Target, the sulfur carrier protein ThiS from Shewanella: MIQITINQQLENINTNVVLTELLDNKGISHNSVALVVNQRIIPRSQWHEYVCQPNDNIEFFSAVAGG

Starting antibody Fv, heavy and light chains: VH: EVQLVESGGGLVQPGGSLRLSCAASGFTISEIFLHWVRKAPGKGLEWVARIIAGYNATRYADSVKGRFTISADTSKNTAYLQMNSLRAEDTAVYYCSRFRDIGEPAYAYWGQGTLVTVSS VL: DIQMTQSPSSLSASVGDRVTITCRASQDISDDLAWYQEKPGKAPKLLIYSADSLQSGVPSRFSGSRSGTDFTLTISSLQPEDFATYYCQQDHGYLSTFGQGTKVEIK

In silico complex, binder last:
């Protein structure tokens, strides 16, 4: 188990969880969000390979319709 | 080449409103951080707000929260700062910036700034 | 909020002097600290990123270091073009913050 922050809430998760698995476990559609880890936007193409680390600060943001 | 051009500054009375624009060229603003930073006369730099253009990802300094709204129109490649209930202490040059100054690759692009003066 | 306490607020130095400016963060910010140079009428210029990494095109007389929550900008031999105001900035927390600035003046 490692401790991370997701949208300002502390959570314990298993080791070796990648961002795609994190989203799937929370029932979040991959097309509907942007991911920011430690103040960096993580490209969608990298979500399947980014392994969550202890003390990571992860944020999800919803896409907005139109500008 | 990357350019950011601020506009919309001017003289306004306390309690008034202004809308600043930040027109970007040389890159697409969608899915990146854009920031507003200000410098008041005789004072240092103060971060004001941030957005991820195209997303509901806004943050504000406590000094402006509830009064200022950052937004973006990705179809116009332009970000905005709506400033309401202006106070004398909001007088500053306002910069639009695209920066990533932690990690690699590092970059920092700033506009020329636009002056906002809040005075009776 | 993460507060950045920058010191000194101003200093006077001669060309060729070694100049040291410090910032202290109110909590751990890892290496998420940048140093900027500001001259009158110009936008800020990035000097150092990630606490100790020199930005491309910045002279090697500039360096950054970290000890815990204490961060240092050093100019090893001050040049005429280095008289300016310097700021640290953290972008680790939910809100980004700058130090209050250090004005480096001609002695």
């Amino acid at each position: 188990m490692i401790q991370i922050t997701i949208n300002q809430q502390l959570e314990n998760i298993n080791t070796n969880v990648v961002l795609t698995e994190l989203l799937d476990n929370k029932g979040i559609s991959h097309n509907s969000v942007a991911l920011v880890v430690n103040q960096r936007i993580i490209p969608r193409s990298q979500w399947h390979e980014y392994v969550c680390q202890p003390n990571d600060n992860i944020e999800f943001f919803s896409a907005v319709a139109g500008g | 080449e990357v350019q950011l051009v601020e506009s919309g500054g001017g003289l306004v009375q306390p309690g008034g409103s202004l809308r600043l624009s930040c027109a970007a060229s040389g890159f697409t603003i969608s899915e990146i951080f854009l920031h507003w930073v200000r410098k008041a006369p005789g004072k240092g730099l103060e971060w004001v707000a941030r957005i991820i253009a195209g997303y509901n990802a806004t943050r504000y300094a406590d000094s402006v929260k509830g009064r200022f709204t950052i937004s973006a129109d990705t179809s116009k490649n332009t970000a905005y700062l709506q400033m309401n209930s202006l106070r004398a202490e909001d007088t500053a040059v306002y910069y639009c910036s695209r920066f990533r100054d932690i990690g690699e690759p590092a970059y920092a692009y700033w506009g020329q700034g636009t002056l906002v003066t809040v005075s009776s | 909020d993460i507060q950045m306490t920058q010191s000194p607020s101003s200093l006077s130095a001669s060309v060729g002097d070694r100049v040291t400016i410090t910032c202290r963060a109110s909590q751990d910010i890892s290496d998420d600290l940048a140093w900027y140079q500001e001259k009158p009428g110009k936008a800020p210029k990035l000097l150092i990123y990630s606490a100790d990494s020199l930005q491309s095109g910045v002279p090697s007389r500039f360096s950054g270091s970290r000890s815990g929550t204490d961060f240092t900008l050093t100019i090893s031999s001050l040049q005429p073009e280095d008289f300016a105001t310097y700021y640290c900035q953290q972008d680790h927390g939910y809100l980004s913050t700058f130090g209050q600035g250090t004005k480096v003046e001609i002695k």

Numbering runs sequentially along each chain, and residues given without a chain name belong to the target. All structures and binding effects described here were computed, not measured.

The site combined strand residues A34, V36, E59, F61 and S62 with the loop from N38 to P43. At the start, heavy-chain F33 lay against V36, Q39 and I41, while heavy-chain I52, Y55 and A57 gathered around F61. Heavy-chain R50 and R59 hydrogen-bonded to Q39, and the latter also formed a salt bridge with E59. Each variant was built on and compared with the template, the best design up to that point.

## Variant 1

The substitutions were heavy-chain G to L at position 103 and light-chain D to N at position 32, where neither original residue touched the target steadily. The variant ranked better and became the template.

The leucine packed against I42 and P43 and made a backbone hydrogen bond to R40, to which the asparagine also bonded. The pose shifted: heavy-chain I102 gained a backbone bond with I41, while heavy-chain Y55 lost its bond to R44. A closer grip on the loop probably helped, though the credit cannot be divided.

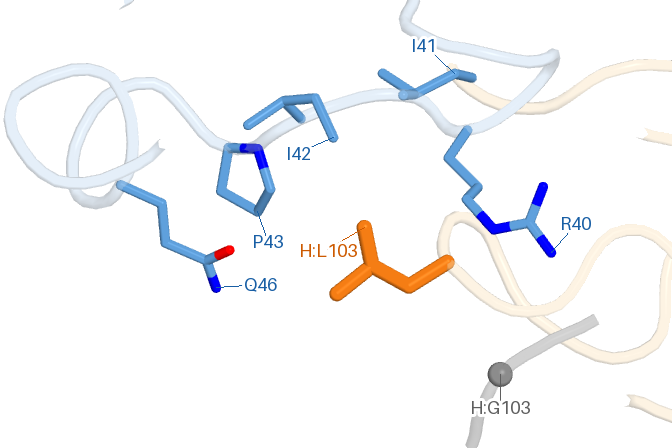
Heavy-chain G to L at position 103 near R40, I42 and P43, with the old binder laid onto the new pose (old side chain gray, new orange, target blue). These views use one predicted model apiece and draw its polar contacts as dashes; a bond that most other predictions lack is treated as absent in the text.

## Variant 2

Heavy-chain E to F at position 31 came with light-chain H to N at position 92. The glutamate had only grazed I41; the histidine had packed on N38 and hydrogen-bonded with N55 and N57. Predicted affinity decreased sharply.

No reliable pose emerged. The smaller asparagine may have failed to replace the histidine's packing, or the phenylalanine may have fitted poorly.

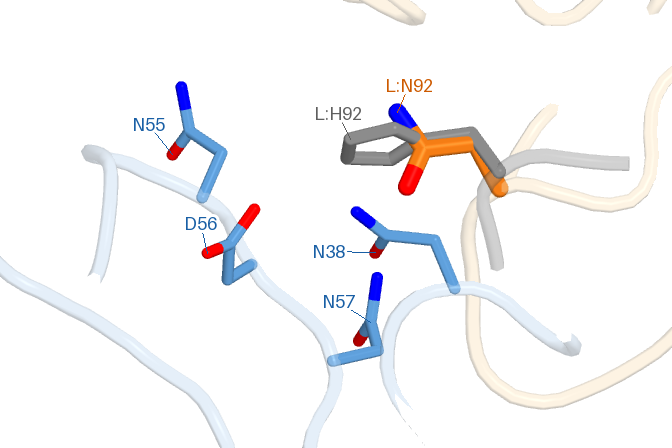
Light-chain H to N at position 92, overlaid on the earlier pose near N38, N55 and N57.

## Variant 3

The light chain received S to H at position 30 and D to H at position 91. The serine had no stable contact, whereas the aspartate held R40 through a salt bridge and a backbone hydrogen bond. Predicted affinity increased, and both substitutions were carried forward.

Light-chain H30 bonded to the backbone of P54, and light-chain H91 to that of N38. Together these apparently outweighed the lost salt bridge, perhaps because exposed charge pairs often contribute little.

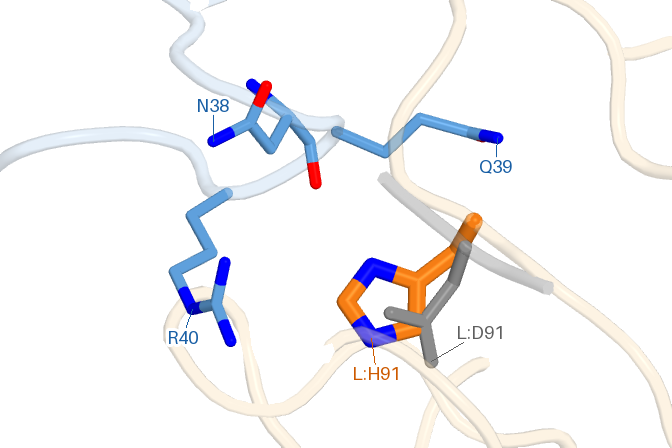
Light-chain D to H at position 91, beside N38, Q39 and R40.

## Variant 4

This variant paired heavy-chain E to I at position 31 with A to P at position 53. The old residues had brushed I41 and V64, respectively. It ranked much lower.

The isoleucine added no real contact, and the proline had none that lasted. The pose moved, breaking the backbone bond from heavy-chain G54 to V64 and the packing of heavy-chain L103 on I42. Proline restricts backbone angles and may have distorted CDR-H2.

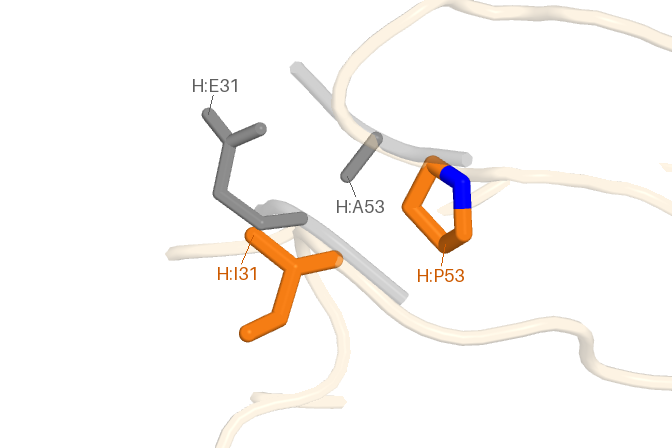
Heavy-chain E to I at position 31 and A to P at position 53, with no target residue near enough to draw.

## Variant 5

The heavy chain took Y to F at position 55 and P to I at position 105. The tyrosine had covered A34, F61, S62 and A63, and the proline had rested on Q39 and R40. The pair was expected to reduce affinity greatly.

The complex could not be modelled with confidence. Since phenylalanine keeps the aromatic ring, the likelier cause was losing a proline that may have shaped CDR-H3.

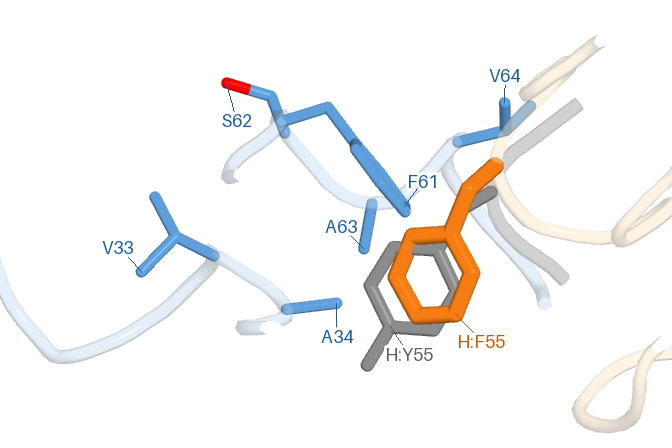
Heavy-chain Y to F at position 55, with A34, F61, S62 and A63.

## Variant 6

The only substitution was heavy-chain I to P at position 102, where isoleucine packed on I41 and bonded to it backbone to backbone. The ranking was essentially unchanged, so the template stayed.

Proline preserved both interactions. Because it has no backbone NH, the bond presumably used its carbonyl, while its compact ring supplied the nonpolar contact.

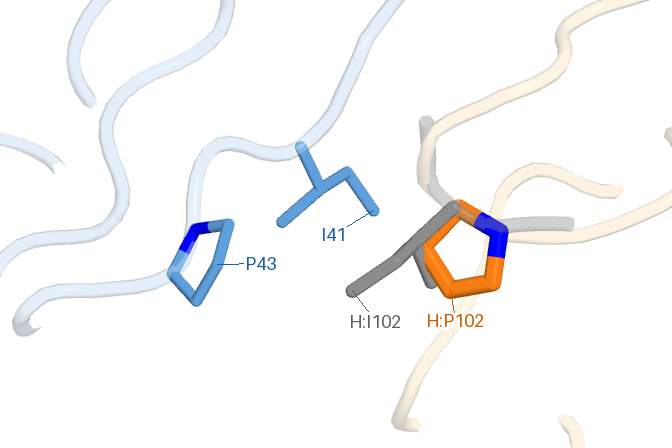
Heavy-chain I to P at position 102, next to I41 and P43.

## Variant 7

Heavy-chain L to D at position 103 accompanied light-chain S to N at position 96. The leucine had packed on I42 and bonded through its backbone to R40; the serine had bonded to Q39. This design ranked worse.

Both hydrogen bonds survived, but the I42 packing disappeared, as did the bond from heavy-chain R50 to Q39. A carboxylate probably suited the nonpolar I42 poorly, although the asparagine may also have disturbed the arrangement around Q39.

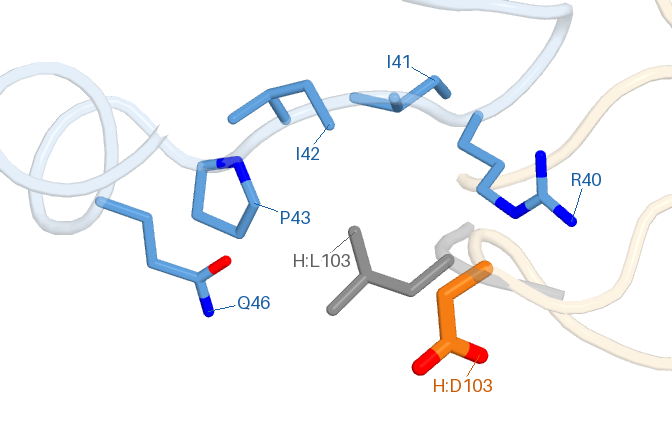
Heavy-chain L to D at position 103, near R40, I42 and P43.

## Variant 8

Heavy-chain A to P at position 53 was now tried alone, replacing the alanine that skimmed V64. Predicted affinity decreased.

Again the proline made no lasting contact and heavy-chain G54 lost its bond to V64, consistent with a distorted loop. The drop was smaller than in variant 4, suggesting that the isoleucine there had added a cost.

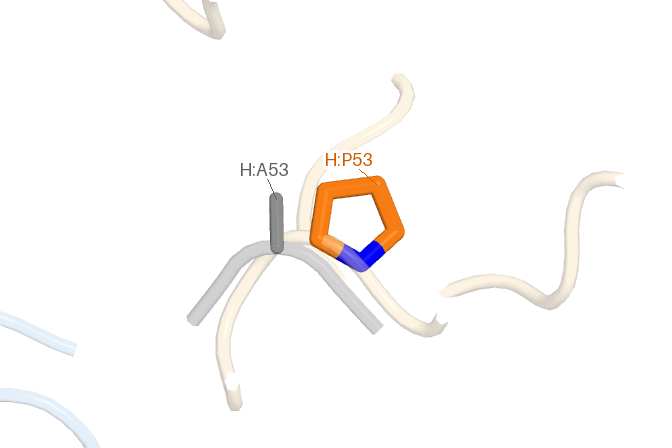
Heavy-chain A to P at position 53, with no target residue close enough to show.

## Variant 9

The heavy-chain substitutions were Y to F at position 55, A to L at position 57 and I to L at position 102. The tyrosine and alanine had met at F61, and the isoleucine had held I41. The combination ranked lower.

Each replacement kept its predecessor's contacts, although heavy-chain R59 left F61, so the contacts offer little explanation. The pose did survive with phenylalanine, pointing further to the proline's removal as the trouble in variant 5.

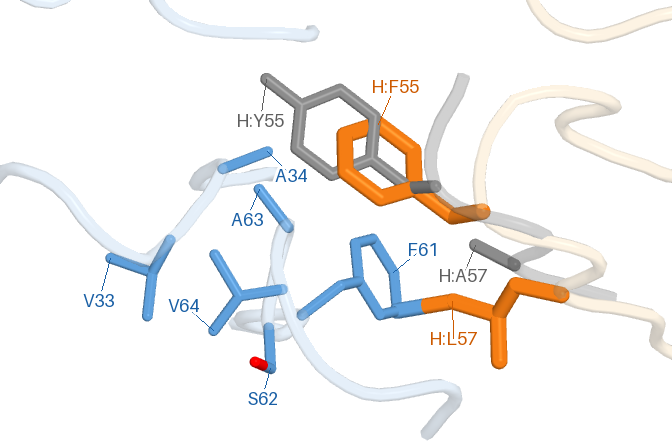
Heavy-chain Y to F at position 55 and A to L at position 57, around A34, F61 and A63.

## Variant 10

In heavy-chain CDR-H3, F to L at position 99 joined I to F at position 102. The original residues had packed on Q39 and I41, respectively. A large decrease in predicted affinity followed.

The new phenylalanine retained the I41 contacts, but the leucine scarcely reached Q39. Light-chain H91 and S96 lost their bonds to N38 and Q39. The bulkier ring may have unsettled the fit along this loop, though neither substitution was isolated.

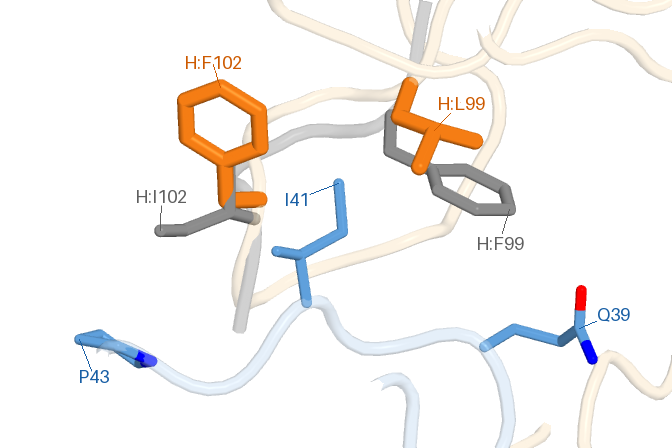
Heavy-chain I to F at position 102 and F to L at position 99, with Q39, I41 and P43.

## Variant 11

The heavy chain received F to M at position 33, A to N at position 57 and F to N at position 99. The first phenylalanine had touched V36, Q39 and I41, the alanine F61, and the second phenylalanine Q39. The variant ranked higher and became the template.

Flexible methionine covered the same patch, and heavy-chain N57 stayed on F61. Heavy-chain N99 hardly touched Q39, so that packing seemed dispensable. Light-chain H30 and H92 gained contacts with D56 and N57, but other contacts vanished, including the V64 bond, leaving the source of the improvement unclear.

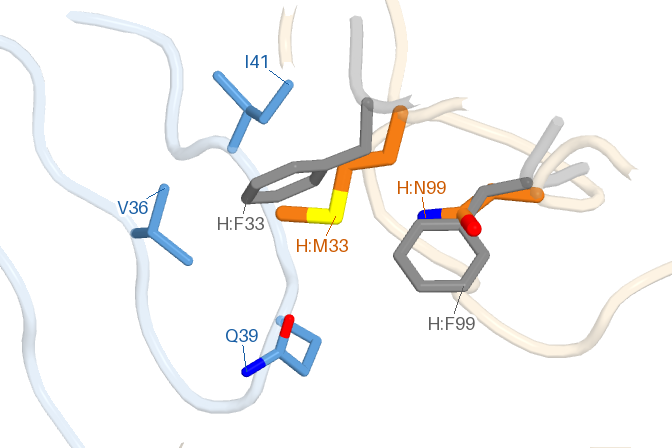
Heavy-chain F to M at position 33 and F to N at position 99, near V36, Q39 and I41.

## Variant 12

Heavy-chain Y to I at position 55 was combined with light-chain G to P at position 93. The tyrosine had lain across A34, F61 and A63, and the glycine's backbone had bonded to Q39. The result ranked far worse.

Its placement on the target was uncertain. Branched isoleucine cannot reproduce a flat ring, and proline may have strained CDR-L3; either could have been responsible.

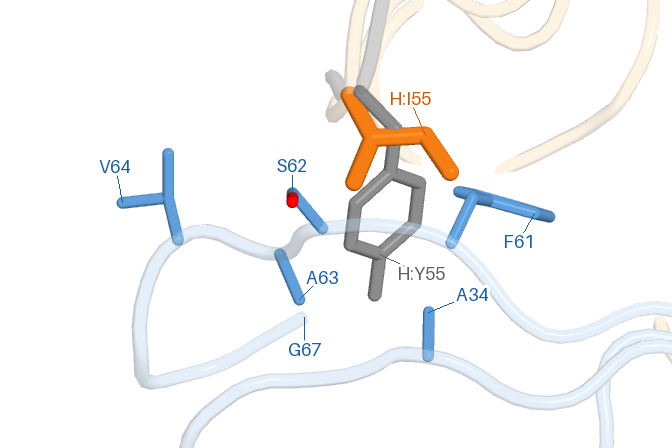
Heavy-chain Y to I at position 55, overlaid on the earlier pose beside A34, F61 and A63.

## Variant 13

Light-chain G to A at position 93 altered only that glycine, with its backbone bond to Q39. The substitution was expected to enhance affinity and was kept.

Alanine touched Q39 and N57 only lightly, and both the glycine's bond and that of light-chain H92 to N57 were gone. The contacts therefore do not explain the gain. Alanine may have steadied the loop by limiting its flexibility.

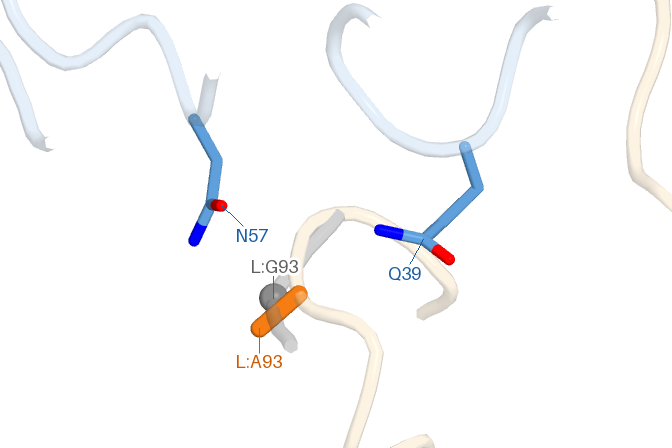
Light-chain G to A at position 93, with Q39 and N57.

## Variant 14

The light chain took N to T at position 32, H to Y at position 92 and A to R at position 93. The asparagine had bonded to R40, the histidine had engaged N38 and N55, and the alanine had grazed Q39 and N57. Predicted affinity decreased steeply.

Tyrosine kept the histidine's contacts and arginine packed on N57, but threonine lost R40, as did the backbone of heavy-chain L103. Releasing R40 was a plausible cause, as was crowding by the larger side chains.

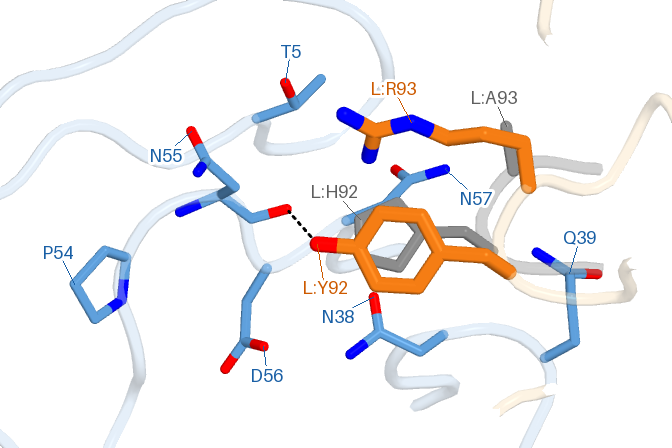
Light-chain H to Y at position 92 and A to R at position 93, near N38, Q39, N55 and N57.

## Variant 15

Heavy-chain R to G at position 50 came with light-chain Y to F at position 94. The arginine had bonded to Q39 and formed a salt bridge with E59, and the tyrosine had packed on Q8. The variant ranked lower.

Phenylalanine kept Q8 and added E59, but glycine held nothing, and heavy-chain M33 came away from V36 and I41. Removing the arginine probably cost both its polar interactions and support for nearby packing.

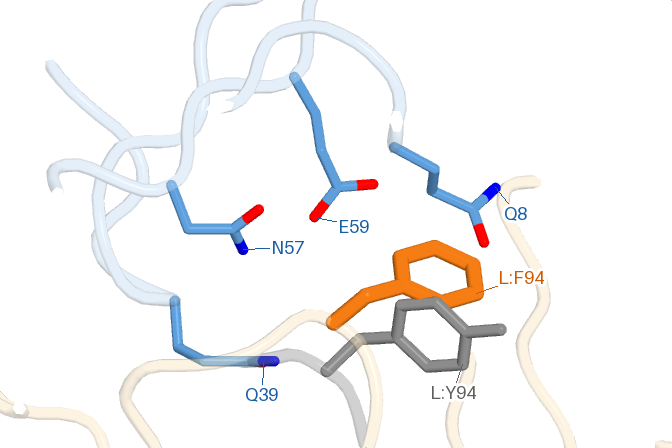
Light-chain Y to F at position 94, with Q8, Q39, N57 and E59.

## Variant 16

The heavy-chain substitutions were I to V at position 52, Y to G at position 55 and P to L at position 105. The isoleucine had touched I41, the tyrosine A34, F61 and A63, and the proline Q39 and R40. This design ranked much worse.

No dependable pose was found. It had lost both the aromatic ring and the CDR-H3 proline, and either loss might have sufficed.

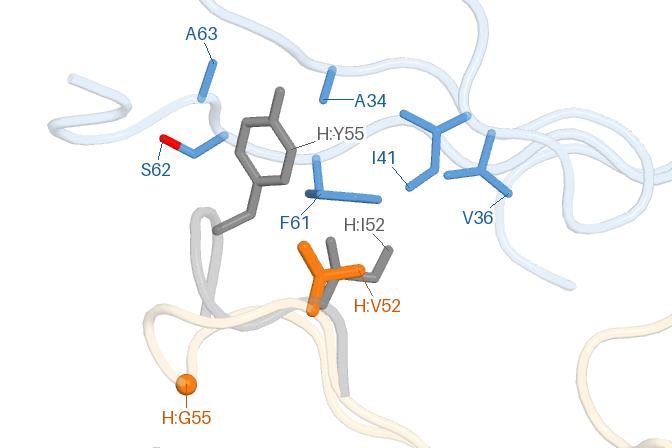
Heavy-chain I to V at position 52 and Y to G at position 55, overlaid on the earlier pose near A34, I41 and F61.

## Variant 17

Light-chain H to K at position 92 replaced the histidine that packed on N38 and bonded to the N55 backbone. It was expected to reduce affinity.

Lysine kept that bond, packed on N55 and added a backbone bond to Q39, but it left N38, and light-chain H30 lost D56. A ring probably fitted against N38 better than a flexible, charged chain.

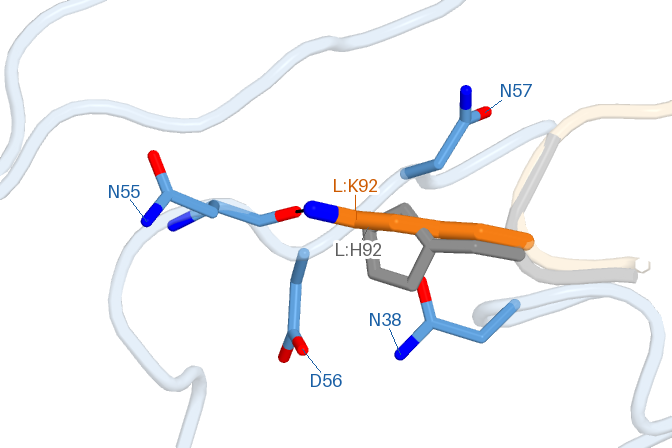
Light-chain H to K at position 92, among N38, N55, D56 and N57.

## Variant 18

Heavy-chain G to D at position 54 and Y to S at position 55 were joined by light-chain A to S at position 93. The glycine had skimmed V64 and G66, the tyrosine had covered A34, F61 and A63, and the alanine had brushed Q39 and N57. Predicted affinity decreased markedly.

The aspartate found no steady partner, and light-chain S93 behaved like alanine. Heavy-chain S55 reached only F61, so uncovering A34 and A63 was a likely contributor.

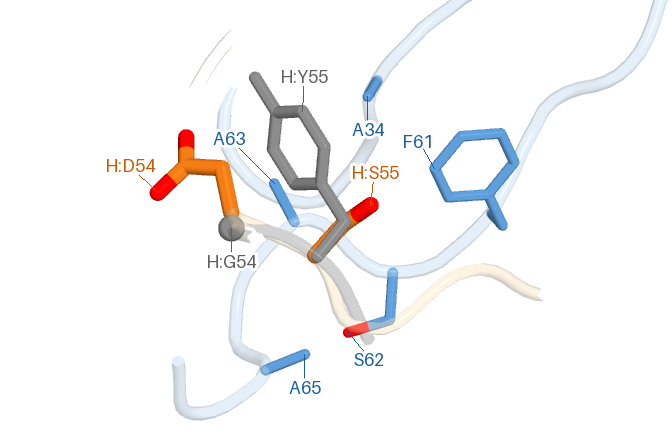
Heavy-chain Y to S at position 55 and G to D at position 54, near A34, F61 and A63.

## The resulting design

Variant 13 was the best overall, ranking far better than the start with a confidently modelled interface. It had acquired heavy-chain M33, N57, N99 and L103 and light-chain H30, N32, H91 and A93.

Its sequences: VH: EVQLVESGGGLVQPGGSLRLSCAASGFTISEIMLHWVRKAPGKGLEWVARIIAGYNNTRYADSVKGRFTISADTSKNTAYLQMNSLRAEDTAVYYCSRNRDILEPAYAYWGQGTLVTVSS VL: DIQMTQSPSSLSASVGDRVTITCRASQDIHDNLAWYQEKPGKAPKLLIYSADSLQSGVPSRFSGSRSGTDFTLTISSLQPEDFATYYCQQHHAYLSTFGQGTKVEIK

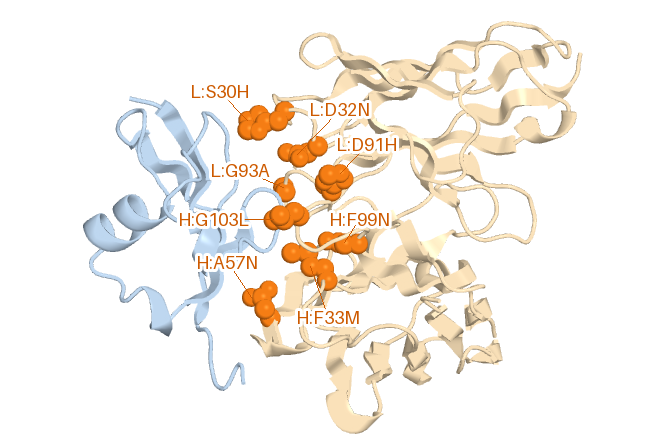
The final complex, with the target pale blue, the binder pale orange and side chains that differ from the start as orange spheres.

The predictions favored nonpolar cover in two places. Over A34, F61 and A63, they favored an aromatic ring at heavy-chain position 55, with tyrosine in every leading design. Along V36 and the loop from Q39 to P43, they favored heavy-chain M33, I52, L103 and P105, with a compact isoleucine or proline at heavy-chain position 102 bonding to the I41 backbone.

Around these patches, they favored well-placed polar groups: heavy-chain R50 for Q39 and E59, heavy-chain R59 for E59, light-chain N32 for R40, and light-chain H30 and H92 for N38 and the stretch from P54 to D56. A small alanine suited light-chain position 93.

The clearest substitutions to avoid were proline at heavy-chain position 53 and lysine at light-chain position 92, each tested alone. On the weaker evidence of combined substitutions, the predictions also disfavored removing the ring at heavy-chain position 55, replacing heavy-chain R50 or P105, placing a charge against I42 and giving up the hydrogen bonds to R40.